The surface that the binder covers is a mixture of strands, loops and helix, where aromatic and aliphatic side chains lie among charged ones. It belongs to an ADP ribosyltransferase domain-containing protein from an unclassified Methanimicrococcus, and the binder is a nanobody of 119 residues. All structures and binding effects described here are computed, and none is measured.

Target sequence: MIDEKELVGFNALNIDNSIRKSRADRDYVVYRGVKDIDWIENPNVGGTFTEDAFGSFSLDFNRALKYSDPEKPILFQLKLRKGMNALYLDKAENEILCPRKSTYIITKIESFKIENINKRVKIYSIEKI

Starting nanobody: QVQLQESGGGLVQAGGSLRLSCAASGILLRNGPVAWYRQTPGKQRERIAIILGATLTDYVDSVKGRFTISRDDAKNTMYLQMNSLIPEDTAVYYCNLLGLGLLEGGDFWGRGTQVTVSS

In silico complex, binder last:
Amino acid sequence: MIDEKELVGFNALNIDNSIRKSRADRDYVVYRGVKDIDWIENPNVGGTFTEDAFGSFSLDFNRALKYSDPEKPILFQLKLRKGMNALYLDKAENEILCPRKSTYIITKIESFKIENINKRVKIYSIEKI
Amino acid sequence: QVQLQESGGGLVQAGGSLRLSCAASGILLRNGPVAWYRQTPGKQRERIAIILGATLTDYVDSVKGRFTISRDDAKNTMYLQMNSLIPEDTAVYYCNLLGLGLLEGGDFWGRGTQVTVSS
């Protein structure tokens, strides 16, 4: 996954242009692990949030899971529909970049007890608006 | 267009085994959360197995130790290995991706595959 700090500066304009020219060639479900959701003002179904940076998602759930807090795993799940602007950045990391300044709405929240790690994994389904 | 096709069901004697397959098209699985469900007539569909990523699995108690969920992302297919089958396992079995139903209006299901376990 690309470090967002490395994208700041002159490379952001090039990435903006690349994303603007790129569209998903099919439907994907993409994932993003986060350390917490304290930065979201209304973290309930129907709540919205705006991501100022490029949205870095992975096609691979395991890759995304690595970026969550292992004691309290939280992931976003985004259905990326065919034709949406998105850039497939790294085949090895299965990384998809979504445009910066994207706004998302939370459509579902699910929690799963995974007994072999004795943790609850929480998944927020989101949609770009 | 996303499609899910379940297969591998059939008639089997108690104590036997079956392997169900679920082929997805129009969407790539890529270790995404997937689950198997089953339904008997007149009852609600029950989630019986789930896999998050490659190794994080959970099962309902009635199938734990007998059923194993797995995936082959190169074939865009998921599986349910069912061992030590009992008549109570008789049902129509369905697969689904966790996020897909919300975006499709919450009621996107394949035709399922019938499993019948005789005594």
């Amino acid at each position: 996954m690309i470090d967002e700090k490395e994208l700041v500066g002159f490379n952001a304009l090039n990435i903006d242009n690349s994303i603007r020219k790129s569209r998903a060639d099919r439907d994907y479900v993409v994932y993003r692990g986060v350390k917490d959701i304290d930065w979201i003002e209304n973290p309930n179904v129907g709540g919205t949030f705006t991501e100022d940076a490029f949205g870095s998602f992975s096609l691979d759930f395991n890759r995304a899971l690595k970026y969550s807090d292992p004691e309290k795993p939280i992931l976003f799940q985004l259905k990326l529909r065919k034709g949406m602007n998105a850039l497939y950045l790294d085949k090895a990391e299965n990384e998809i970049l979504c445009p910066r300044k994207s706004t998302y709405i939370i459509t579902k929240i699910e929690s799963f007890k995974i007994e072999n790690i004795n943790k609850r994994v929480k998944i927020y389904s989101i949609e770009k608006i | 267009q996303v499609q899910l096709q379940e297969s591998g069901g059939g008639l089997v004697q108690a104590g036997g085994s079956l392997r169900l397959s679920c082929a997805a098209s129009g969407i790539l699985l890529r270790n995404g959360p997937v689950a198997w469900y089953r339904q008997t007539p007149g009852k609600q569909r029950e989630r019986i197995a789930i896999i998050l990523g490659a190794t994080l699995t959970d099962y309902v108690d009635s199938v734990k130790g007998r059923f194993t969920i797995s995936r082959d992302d190169a074939k865009n297919t998921m599986y349910l290995q069912m061992n030590s089958l009992i008549p109570e396992d008789t049902a129509v079995y369905y697969c689904n991706l966790l996020g897909l139903g919300l975006l499709e209006g919450g009621d996107f299901w394949g035709r399922g595959t019938q499993v019948t376990v005789s005594s």

Residues are numbered sequentially along each chain, without an antibody numbering scheme. Initially, the nanobody's CDR1 lies against target Val29, Tyr31 and Leu59 to Phe61, while CDR2 covers target Phe61, Phe112, Ile114 and Ile117. CDR3 reaches target Phe112 and Lys79. Each mutant is compared with the incumbent, the best design so far.

The first mutant, D58P with L102I, is predicted to bind far worse than the starting design. Binder Asp58 in CDR2 sits near the like charge of target Glu115, and binder Leu102 in CDR3 grazes target Thr107. Removing that charge might seem attractive, but proline also constrains the backbone. The mutant has no reliable pose to explain the loss.

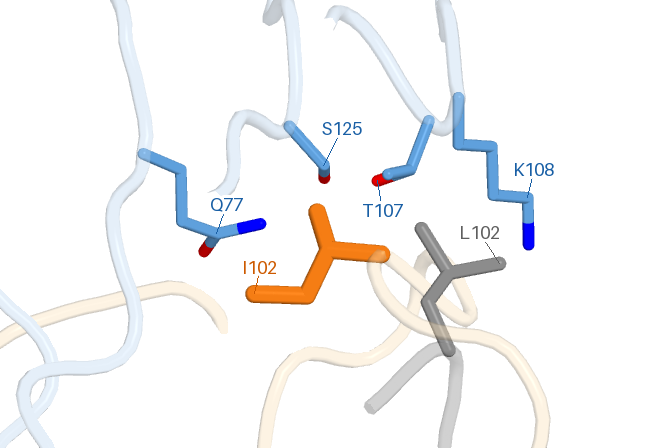
L102I laid onto the earlier pose near target Gln77, Thr107 and Lys108, with the old side chain gray, the new one orange and target residues blue. These views use one predicted model apiece and draw its polar contacts as dashes; the discussion ignores those that don't recur across predictions.

Combining P33I in CDR1 with L98Q in CDR3 is predicted to be harmful. In the incumbent, binder Pro33 rests on target Tyr31 and Phe61, and binder Leu98 on target Phe112. Both replacements disturb contacts with aromatic rings, although their new positions cannot be modelled with confidence.

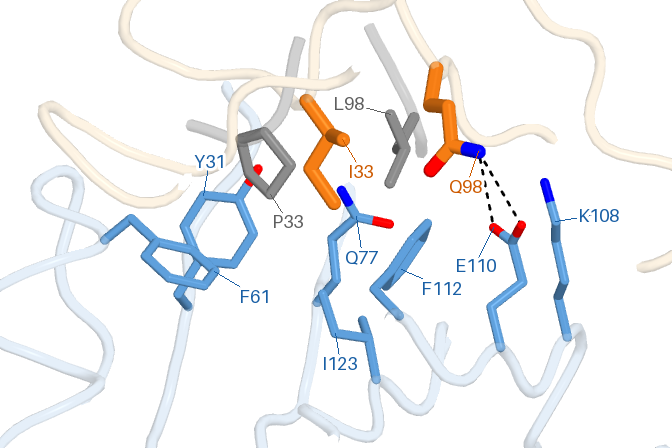
P33I and L98Q with target Tyr31, Phe61 and Phe112.

With L56F and L102I, predicted binding is far worse. Binder Leu56 in CDR2 normally nestles against target Ile114 and Ile117, where a rigid ring may fit poorly. No dependable pose emerges, however, and L102I, common to two unfavorable mutants, could also be responsible.

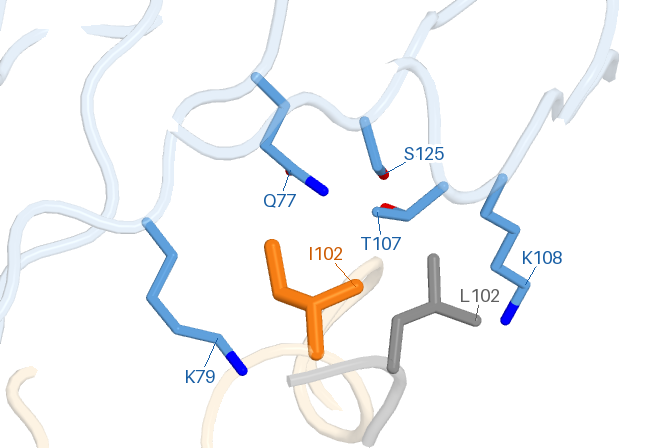
L102I with target Gln77, Thr107 and Lys108.

The CDR3 pair G99T and E104R is predicted to be harmless, leaving binding about the same. Binder Thr99 leans on target Val29, whereas glycine only brushed target Gln77. Binder residue 104 has no lasting contact with either charge, which may explain why the reversal is tolerated. Neither replacement is kept.

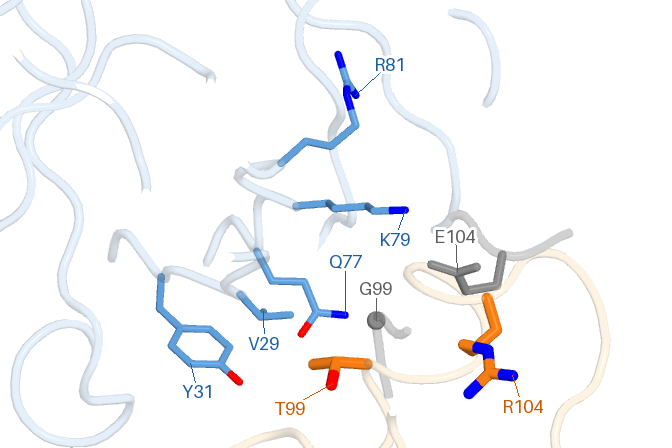
G99T and E104R with target Val29, Gln77 and Lys79.

A mutant carrying G99N and L102G is predicted to bind better. Binder Asn99 lies against target Lys108, and its backbone hydrogen-bonds to target Gln77 and Ser125. Binder Gly102 remains at the margin, near target Thr107 and Glu127. Elsewhere, binder Thr57 gains a hydrogen bond to target Asn116, and binder Leu103 settles on target Thr107. Better anchoring of CDR3 is a plausible cause, and both replacements pass into the new incumbent.

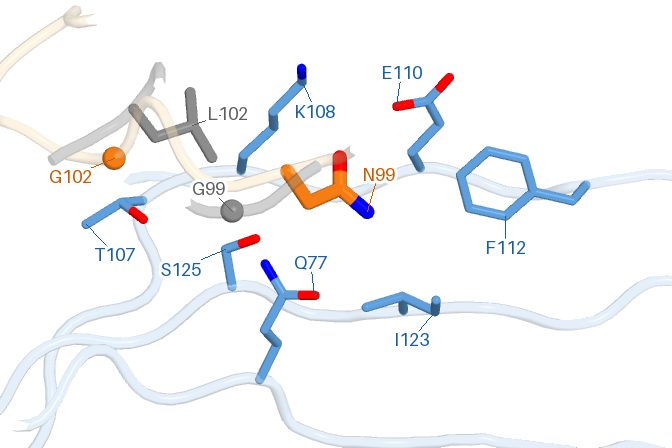
G99N and L102G with target Gln77, Thr107, Lys108 and Ser125.

Introducing N99V and L103G makes predicted binding worse. Binder Val99 meets target Val29 but lacks the hydrogen bonds to the strands. Binder Gly103 gives up leucine's packing on target Ile105, Thr107 and Glu127, along with a backbone hydrogen bond to Glu127. Either loss could loosen CDR3.

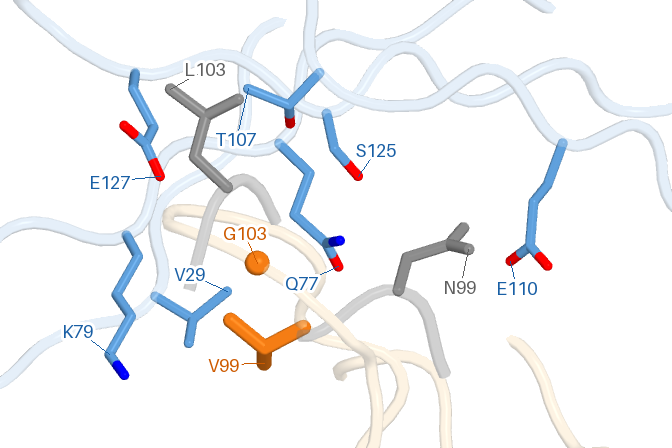
N99V and L103G with target Val29, Gln77, Thr107 and Glu127.

G32H in CDR1, together with F108G in CDR3, is predicted to bind far better. Where glycine scarcely reached target Tyr31 and Phe61, binder His32 packs against target Val29 and Tyr31 and hydrogen-bonds to the tyrosine. Its polar ring appears well suited to this partly polar patch. Binder residue 108 has no stable contact before or after, though an indirect effect on the loop cannot be excluded.

The pose also shifts. Binder Asn31 forms a backbone-to-backbone hydrogen bond with target Phe61, and binder Asp58 no longer faces the charge of target Glu115, although the bond between binder Thr57 and target Asn116 is lost. Both replacements are carried forward, and this mutant becomes the incumbent.

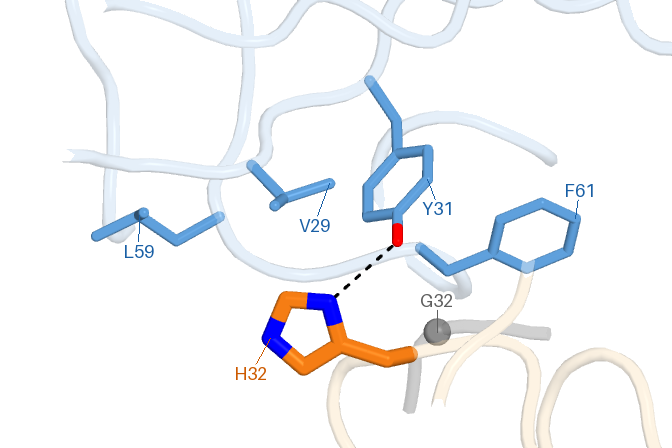
G32H with target Val29, Tyr31, Leu59 and Phe61.

Far worse binding is predicted for G53P with L98T. Binder Gly53 in CDR2 skims target Phe61 and Asn62, while binder Leu98 packs against target Phe112 and bonds through its backbone to target Gln77. Proline could distort CDR2 and threonine could pack less well, but the pose is too uncertain to tell.

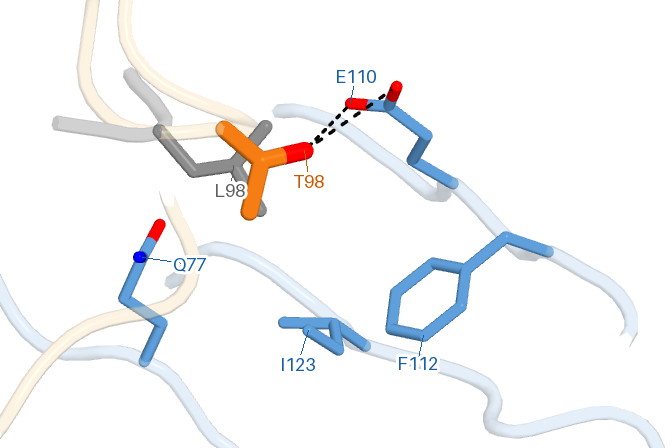
L98T with target Gln77, Glu110 and Phe112.

The replacements N99S and L103F are predicted to be very harmful. Binder Asn99 now hydrogen-bonds to target Gln77, Lys79, Lys108, Glu110 and Ser125, and the shorter serine retains only Glu110 and Ser125 as partners. Binder Phe103 keeps leucine's contact with target Lys79 but trades target Asp27 and Val29 for Glu127. Backbone hydrogen bonds from binder Gly101 and Glu104 also disappear, suggesting a broadly unsettled CDR3.

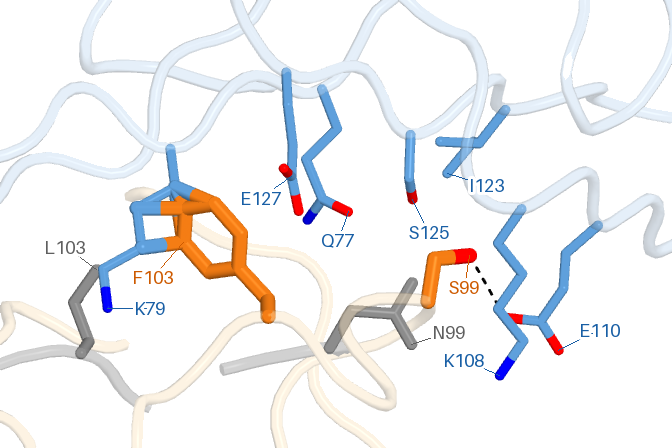
N99S and L103F with target Gln77, Lys79, Glu110 and Ser125.

When T57S accompanies L98E, the mutant is predicted to bind much worse. Binder residue 57 in CDR2 is peripheral in either form. Binder Glu98, however, loses the contacts with target Phe112 and Gln77 and brings a negative charge close to target Glu110. Lost packing and repulsion there are the likelier explanation.

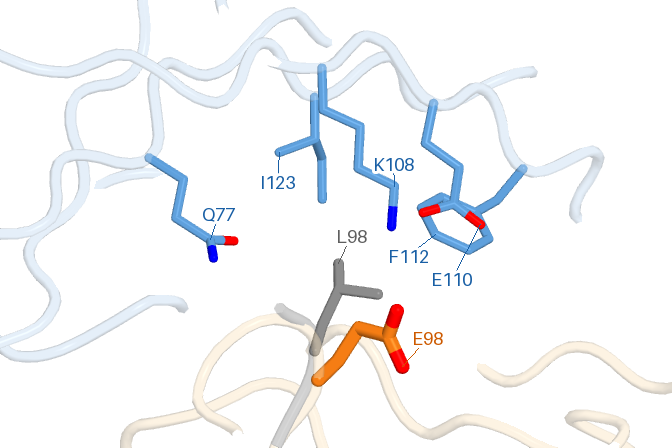
L98E with target Gln77, Glu110 and Phe112.

Two glutamates, introduced by P33E and L103E, are predicted to be strongly harmful. No trustworthy pose results. The old contacts suggest a mismatch, since binder Pro33 lies on aromatic rings and binder Leu103 lies against target Val29, Lys79 and the acidic Asp27.

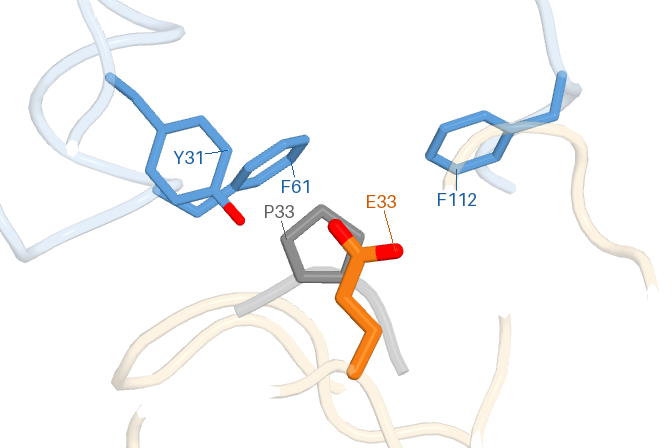
P33E with target Tyr31, Phe61 and Phe112.

P33Y with A54N is also predicted to bind far worse. Tyrosine may be too bulky for the space that binder Pro33 occupies beside target Tyr31 and Phe61. Binder Ala54 in CDR2 bonds to target Asn62 through its backbone, and without a credible pose the fate of that bond is unknown.

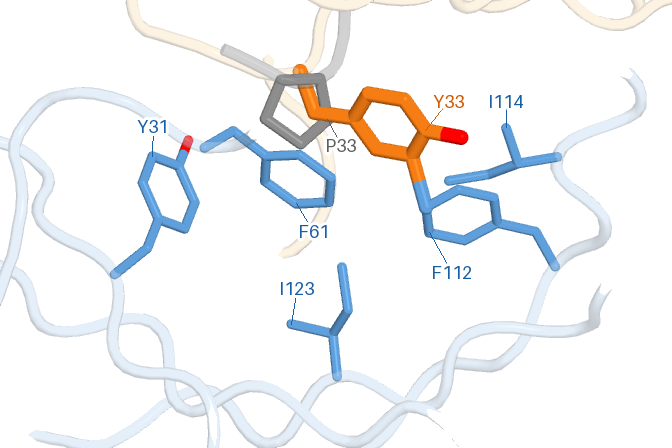
P33Y with target Tyr31, Phe61 and Phe112.

For N99G and L100Q in CDR3, the prediction is worse binding. Binder Gly99 only grazes target Gln77 and Lys108, and the hydrogen-bond network of asparagine is gone. Binder Gln100 sits more closely on target Val29 than leucine did, but this apparently does not compensate. Binder Leu103 and Glu104 also lose their packing on target Asp27.

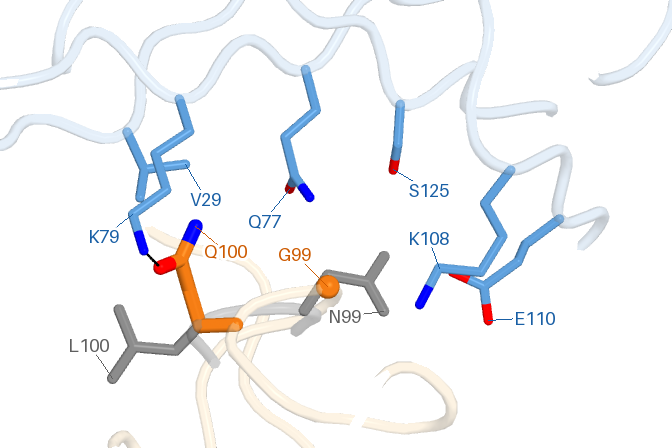
N99G and L100Q with target Val29, Gln77 and Lys108.

The mutant with N31F and L98D is predicted to bind much worse. Binder Phe31 preserves asparagine's packing on target Leu59 and Asp60 and its backbone bond to target Phe61. Binder Asp98, like glutamate before it, leaves target Phe112 and approaches the like charge of target Glu110. Neighboring binder Asn99 loses its bonds to target Gln77 and Ser125, so suspicion falls mainly on the acid.

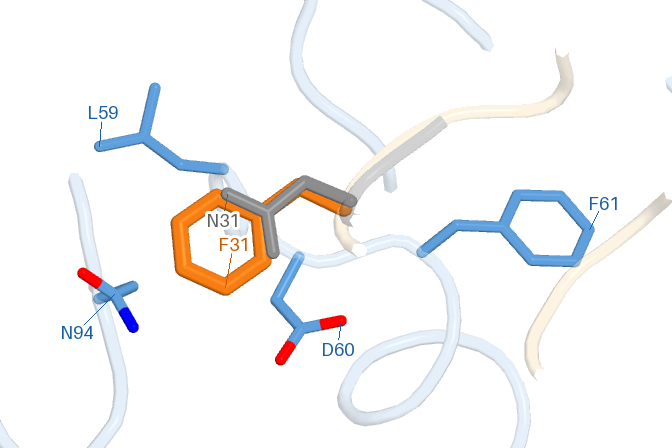
N31F with target Leu59, Asp60 and Phe61.

Enlarging two leucines through L52W and L103Y is predicted to be very harmful. In CDR2, binder Trp52 keeps target Phe61 but exchanges target Phe112 and Val121 for Ile114. Binder Tyr103 retains only target Lys79. The pose moves, breaking the bond from binder Ala54 to target Asn62 and the salt bridge from framework Lys64 to target Glu115. The larger rings may simply not fit.

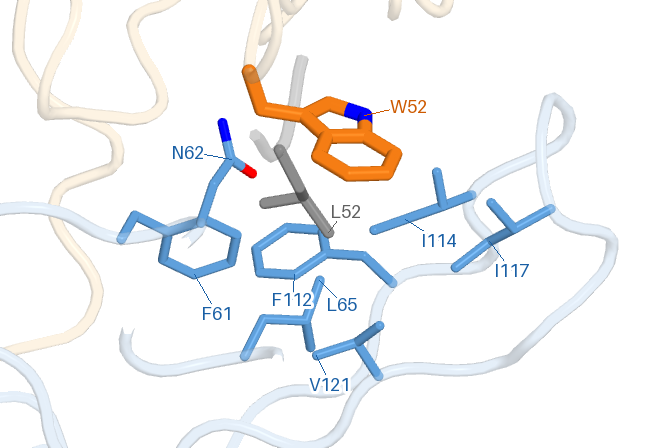
L52W with target Phe61, Phe112, Ile114 and Val121.

L98V paired with E104P gives far worse predicted binding. Binder Val98 keeps leucine's contacts with target Gln77 and Phe112. Binder Pro104, which has no backbone NH, loses the hydrogen bond and packing that glutamate makes with target Asp27 in this incumbent. Binder Asn99 also loses bonds to target Gln77, Lys79 and Lys108. Either replacement could have reshaped the loop.

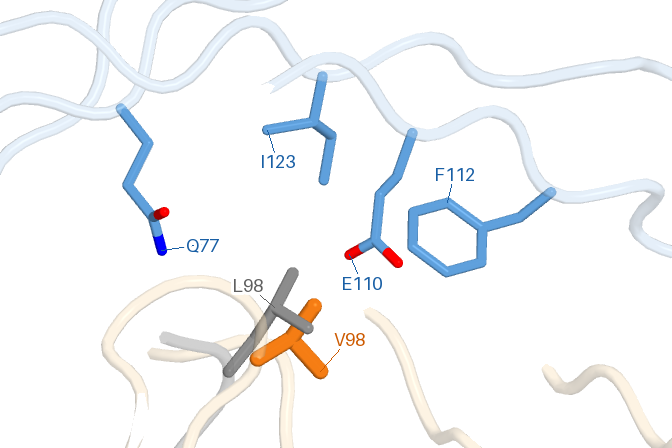
L98V with target Gln77, Glu110 and Phe112.

In CDR2, A54R and L56V are predicted to do great harm. Binder Arg54 finds no steady partner, and the backbone bond to target Asn62 is lost. The shorter binder Val56 leaves target Ile114 and Ile117 and merely brushes Glu115. The pose shifts and the salt bridge of binder Lys64 breaks, consistent with CDR2 losing its hold.

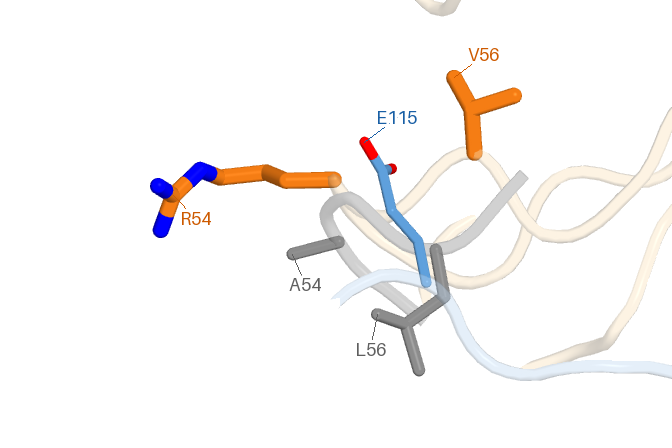
L56V and A54R near target Glu115, with the old binder laid onto the new pose.

The best design overall therefore carries G32H, G99N, L102G and F108G. It is predicted to bind far better than the starting nanobody, and its interface is modelled with confidence.

Final nanobody: QVQLQESGGGLVQAGGSLRLSCAASGILLRNHPVAWYRQTPGKQRERIAIILGATLTDYVDSVKGRFTISRDDAKNTMYLQMNSLIPEDTAVYYCNLLNLGGLEGGDGWGRGTQVTVSS

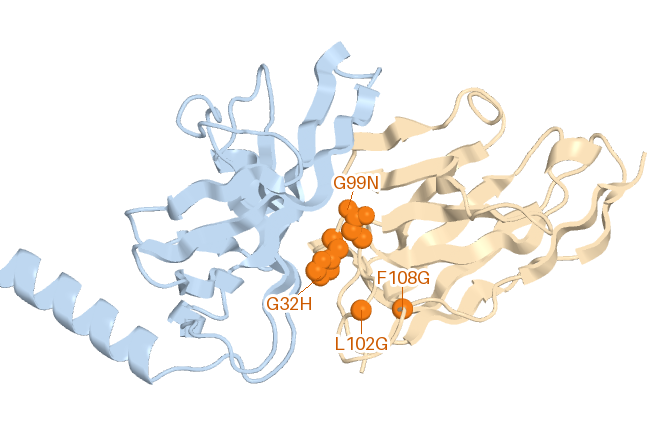
The final complex, with the target pale blue, the binder pale orange and side chains that differ from the start as orange spheres.

Because replacements came in pairs, preferences at single positions remain inferences. The predictions favor compact hydrophobic side chains over the target's nonpolar patch: binder Pro33 on Tyr31 and Phe61, Leu52 on Phe61, Phe112 and Val121, Leu56 on Ile114 and Ile117, and Ile50 and Leu98 on Phe112. Around these, they favor a ring that can hydrogen-bond at binder position 32, as histidine does with target Tyr31, and an amide at 99 to reach the polar strand residues from Gln77 to Ser125. Binder Gly101, Gly102 and Glu104 add backbone bonds to target Lys79, Arg81 and Asp27, with binder Leu103 packed alongside, while framework Arg47 and Lys64 pair with target Glu110 and Glu115.

The predictions disfavor an acid at binder position 98, larger aromatic rings in place of leucines 52, 56 and 103, new prolines in CDR2 or CDR3, and replacements that give up Pro33 or the hydrogen bonds of Asn99.